# Design review of an antibody Fv against a Spongiibacteraceae SET domain-containing protein

The target is a SET domain-containing protein from Spongiibacteraceae: MAKCYQVGKSEIHGKGLFARQDIAQGALLGICATRAVNEAGLHTLTMSDGSLVDVTCSLKYINHHKSLNVIYYDDFSVVALRNISAGEELLHDYGDEWP

The starting Fv, with its heavy chain (HC) and light chain (LC) each numbered sequentially, is: VH: EVQLQQSGPELVKPGASVKMSCKASGYIFLLYDMHWVKQKPGQGLEWIGFIRTVIGVTKYNEKFKGKATLTSDKSSSTAYMELSSLTSKDSAVYYCARASRKSKALPYWGQGTTLTVSS VL: DVLMTQTPLSLPVSLGDQASISCRSSQSLLGSGGNYGLEWYLQKPGQSPKLLIYKASNRASGVPDRFSGSGSGTDFTLKISRVEAEDLGVYYCFQSFQEPYTFGGGTKLEIK

All structures and outcomes here are computed predictions, not measurements, and real binding may differ.

1. With HC V54->I + LC S61->A, the binder is predicted to hold the target far less firmly than the starting design, which remains the baseline. HC V54 in CDR-H2 rests against target I71, Y73 and V79, and its backbone hydrogen-bonds to target Q25. LC S61 only grazes target P99. The extra carbon of isoleucine may crowd a close fit, but the variant has no reliable pose to confirm this.

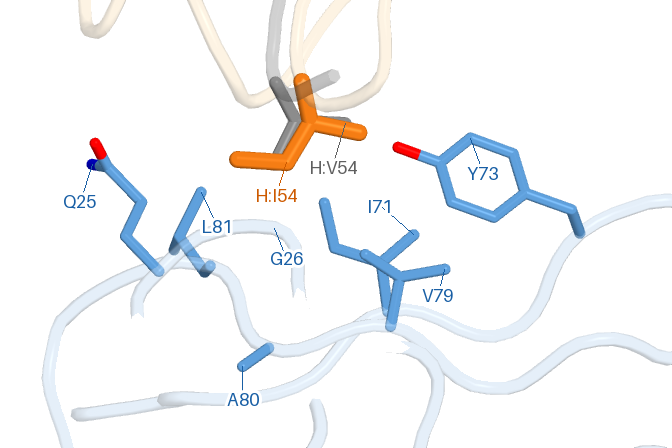
HC V54->I near target Q25, I71, Y73 and V79, with the old side chain gray, the new one orange and target residues blue. Dashes in these pictures mark polar contacts in a single prediction; the text counts only contacts that most of the models share.

2. Under HC R101->K + LC N35->R, predicted binding is worse. HC R101 in CDR-H3 hydrogen-bonds to the backbone of target D93 and lies against target Y94, while LC N35 in CDR-L1 pairs backbone to backbone with target D49. Lysine keeps the charge but lacks arginine's broad hydrogen-bonding head. The variant cannot be placed with confidence, so either replacement could be responsible.

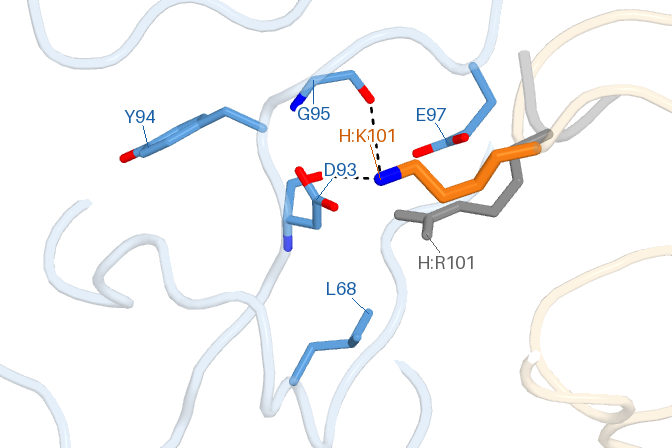
HC R101->K beside target D93, Y94 and G95.

3. For this binder, LC S32->R + LC G33->K is expected to hinder binding severely. LC S32 hydrogen-bonds to target D49 through both backbone and side chain, and LC G33 skims target D49, G50 and S51. No dependable pose emerges. Despite the nearby acid, this part of CDR-L1 may sit too close to the target for two long, positive side chains.

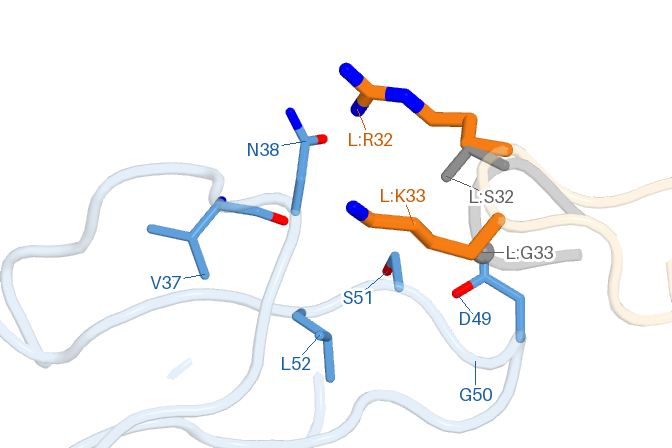
LC S32->R + LC G33->K, laid onto the earlier design's pose, near target D49, G50 and S51.

4. With HC K102->P included, the binder is predicted to outbind the baseline, and this variant takes its place. The lysine lies against target Y94, E97 and W98, whereas proline meets target T46 and E97. HC Y32 gains a hydrogen bond and packing with target D96, and HC R98 forms a salt bridge to the same acid. LC S32 and LC N35 lose their hydrogen bonds to target D49. Proline restricts the backbone and may settle CDR-H3 into a shape worth that trade.

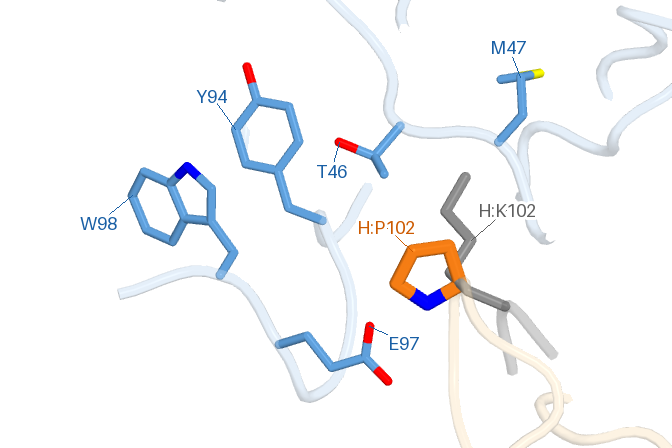
HC K102->P among target T46, Y94, E97 and W98.

5. With HC R101->H + HC S103->R, the modelled binder holds the target less firmly. In the baseline, HC R101 has a salt bridge to target D93 and hydrogen bonds to target D93 and D96. Histidine instead meets target Y73 and the backbone of target Y72. HC R103 trades serine's hydrogen bond to target E97 for packing against target S48 and W98, and HC R98 loses its bridge to target D96. Weaker pairing with this acidic loop plausibly explains the decline.

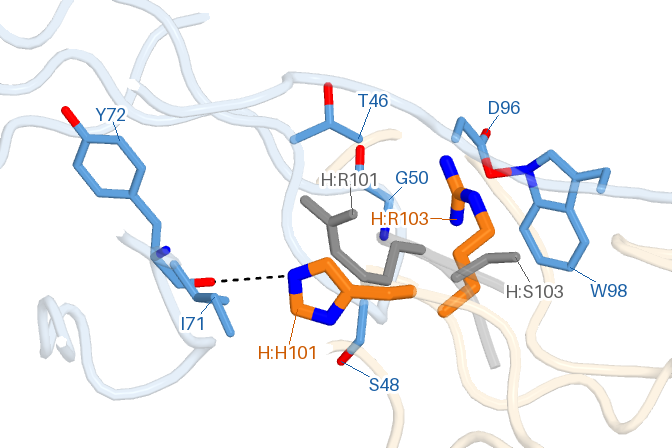
HC R101->H + HC S103->R with target S48, Y72, D96 and W98.

6. Under HC R52->S + HC S100->Y, computed binding is far worse. HC R52 leans on target Y73, and HC S100 hydrogen-bonds to target E97. One replacement shortens a long contacting side chain, and the other puts a bulky ring where a small hydroxyl serves. Either could disturb the fit, but the variant's pose is too uncertain to tell.

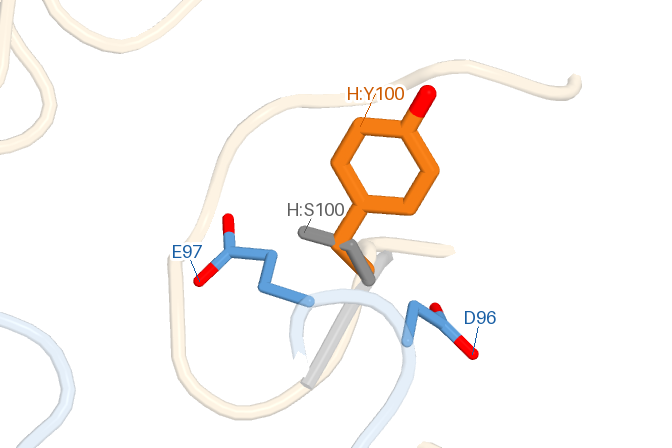
HC S100->Y beside target D96 and E97.

7. For this binder, HC I28->L + LC N35->T is predicted to be roughly binding-neutral, and the baseline stays. HC I28 touches target L81, while leucine finds no lasting partner. Threonine at LC 35 only brushes target G50, which the asparagine contacts more fully. Both contacts fade at little apparent cost, suggesting that they are peripheral.

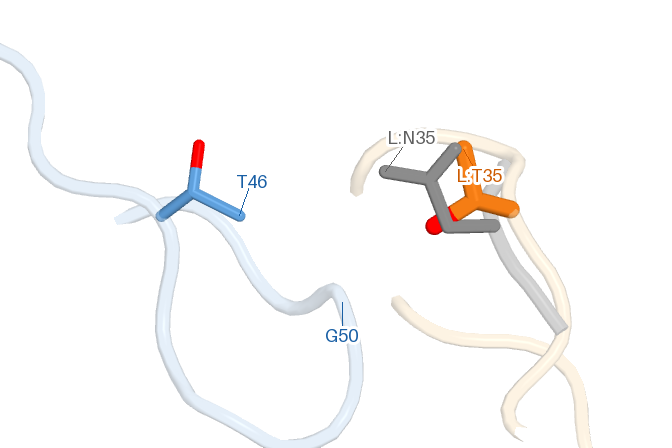
LC N35->T near target T46 and G50.

8. With HC L31->V included, the binder is expected to underperform the baseline. This CDR-H1 leucine spans a hydrophobic patch of target L68, I71 and L81, of which valine reaches only the last. Neighboring HC L30 also loses contact with target Q25. As the only replacement, it suggests that reach matters here as well as hydrophobicity.

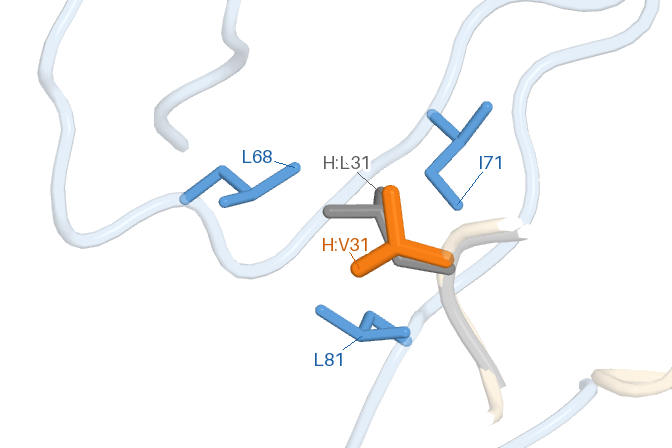
HC L31->V facing target L68, I71 and L81.

9. With HC Y32->L + LC G33->Y, the binder is predicted to hold the target much less firmly. HC Y32 lies against target D96 and gives it a hydrogen bond that a leucine side chain cannot supply. LC G33 lightly touches target G50, S51 and L52, where a ring may not fit. Without a trustworthy pose, both explanations remain tentative.

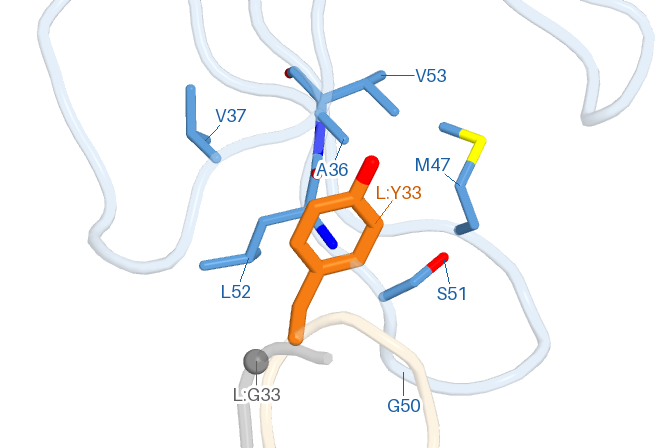
LC G33->Y, laid onto the earlier design's pose, near target G50, S51 and L52.

10. Under HC I55->D + HC K104->R, predicted binding is far better, and both replacements join HC P102 in the baseline. HC R104 keeps lysine's contact with target S48 and adds a salt bridge to target D74. HC 55 moves from target G26 to target V79. Nearby, HC R52 gains a salt bridge to target D75 and a hydrogen bond to target S77, although HC L31 leaves target L68. Pairing two arginines with adjacent acids probably drives the gain, but neither replacement can be credited alone.

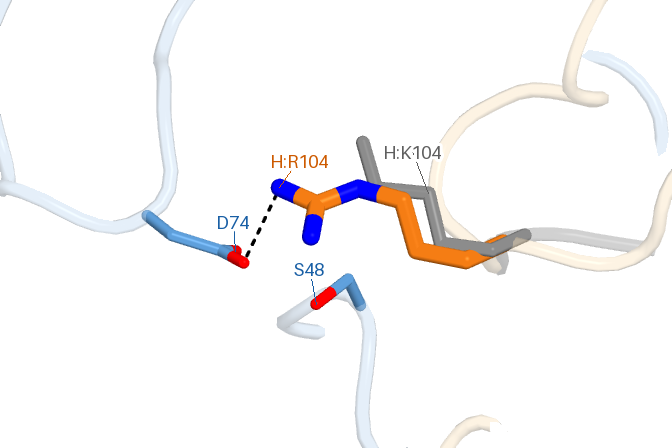
HC K104->R beside target S48 and D74.

11. For this binder, HC R101->F + HC R104->F is computed to hinder binding greatly. HC F101 settles against target I71 and H92, and HC F104 still touches target S48, but the salt bridges to target D93 and D74 disappear. HC Y32 also lets go of target D96, and HC D55 of target V79. Aromatic packing seems a poor substitute for charge pairing on these acidic loops.

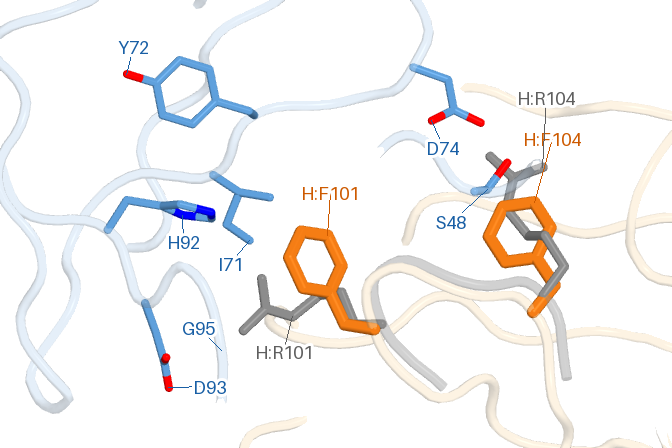
HC R101->F + HC R104->F among target S48, I71, D74, H92 and D93.

12. With HC R101->K as its only new replacement, the binder is expected to fall short of the baseline. Lysine makes backbone-to-backbone hydrogen bonds with target D96 and E97, but loses arginine's salt bridge and hydrogen bond to target D93. HC L31 also slips off target L81. Positive charge alone appears insufficient, probably because arginine's longer, forked side chain can engage both the acid and its backbone.

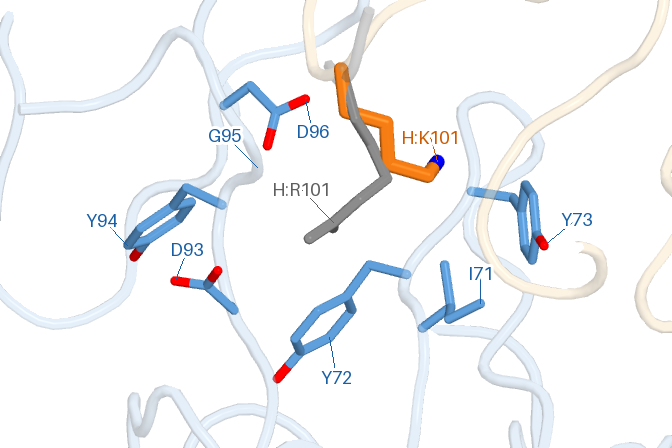
HC R101->K near target D93, Y94, G95 and D96.

13. With HC D55->G + LC S32->Y, the modelled binder holds the target far less firmly. Glycine gives up target V79 and only grazes target G26. HC R52 loses its hydrogen bond to target S77, and HC V54 loses its own to target Q25 while gaining contact with target L81. LC S32, by now hydrogen-bonded to the backbone of target V37 and L52, becomes a ring that merely rests against target A36 and S51. Lost polar contacts on either chain could account for the drop.

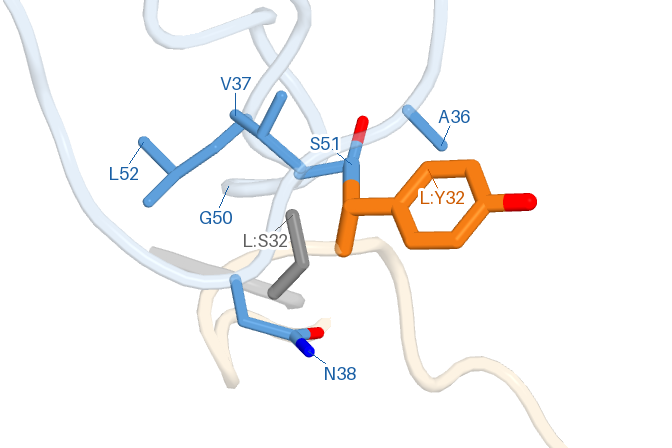
LC S32->Y among target A36, V37, S51 and L52.

14. Under HC V54->G + HC S103->D, predicted binding is much worse. Glycine makes a backbone hydrogen bond to target Y73, but forfeits valine's packing against target Y73 and V79 and its bond to target Q25. Aspartate loses serine's hydrogen bond to target E97 and scarcely reaches target S48. The bonds from HC Y32 to target D96 and from HC K74 to target Q25 also go. Lost hydrophobic contact and repulsion between acids may both contribute.

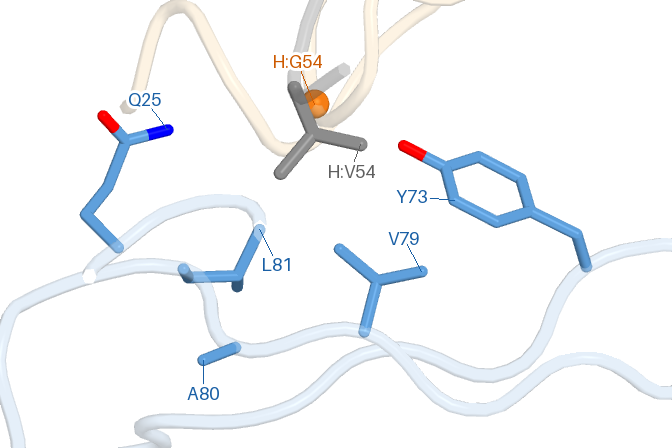
HC V54->G beside target Q25, Y73 and V79.

15. For this binder, HC I28->D + LC N35->T is predicted to help binding, and both replacements enter the baseline. HC I28 now only brushes target L81, and aspartate lightly touches target L81 and R82. LC 35 goes from no stable contact to grazing target G50, while framework residue HC K74 gains packing against target Q25. An acid near target R82 may be electrostatically favorable, but no salt bridge appears, and these faint contacts do not fully explain the gain.

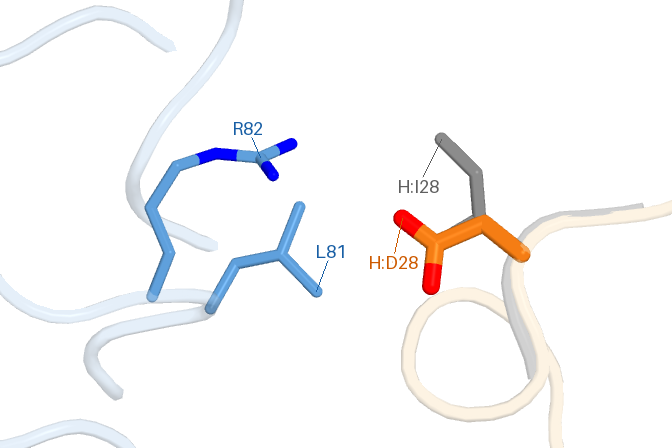
HC I28->D near target L81 and R82.

16. With HC R52->Y included, the binder is expected to underperform the baseline by a wide margin. Tyrosine preserves the packing against target Y73 but loses the salt bridge to target D75 and the hydrogen bond to target S77. HC D55 leaves target V79 and HC R101 loses its bridge to target D93, though HC L31 regains target L68. This single replacement suggests that arginine's charged tip supplies much of its value here.

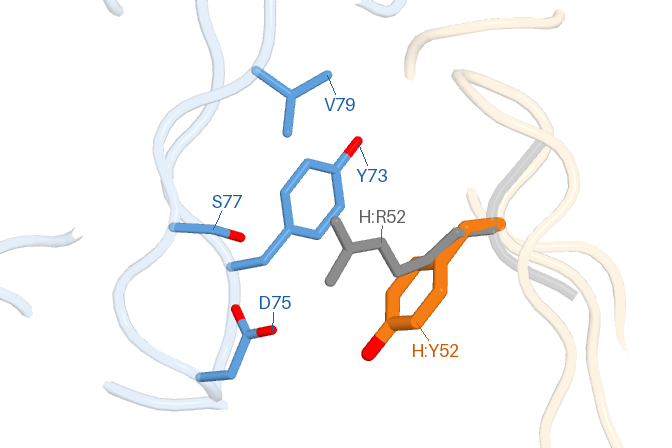
HC R52->Y among target Y73, D75, S77 and V79.

The best design is the baseline from trial 15, carrying HC I28->D + HC I55->D + HC K102->P + HC K104->R + LC N35->T. It is predicted to bind far better than the starting design, and its interface is modelled with confidence.

Its sequence is: VH: EVQLQQSGPELVKPGASVKMSCKASGYDFLLYDMHWVKQKPGQGLEWIGFIRTVDGVTKYNEKFKGKATLTSDKSSSTAYMELSSLTSKDSAVYYCARASRPSRALPYWGQGTTLTVSS VL: DVLMTQTPLSLPVSLGDQASISCRSSQSLLGSGGTYGLEWYLQKPGQSPKLLIYKASNRASGVPDRFSGSGSGTDFTLKISRVEAEDLGVYYCFQSFQEPYTFGGGTKLEIK

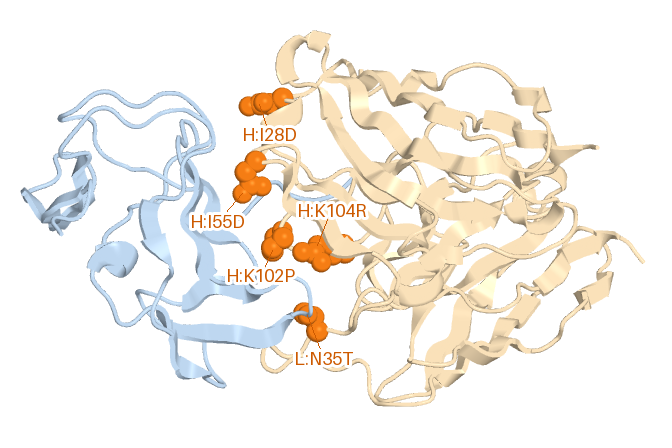
The whole final complex, with the target pale blue, the binder pale orange and the side chains that differ from the start as orange spheres.

Against this target, the predictions favor arginines facing acidic loop residues: HC R52 with target D75, HC R101 with target D93, and HC R104 with target D74. Proline is favored at HC 102, perhaps for the shape it gives CDR-H3. The hydrophobic surface suits well-sized aliphatic side chains, with HC L31 against target I71 and L81, and HC V54 against target Y73 and V79. HC L30, HC K74 and the backbone of HC V54 engage target Q25.

On the light chain, small residues appear to suit the target's exposed backbone, with LC S32 bonding to target V37 and L52, and LC G33 to target G50. LC F97 adds packing against target D49. Aspartates at HC 28 and HC 55 and threonine at LC 35 are worth keeping, though each enters as half of a pair.

The predictions most clearly disfavor lysine at HC 101, tyrosine at HC 52 and valine at HC 31, each tested alone. Paired trials also argue, less directly, against resizing HC V54, placing bulk at HC 100, LC 32 or LC 33, putting glycine at HC 55, or adding an acid at HC 103.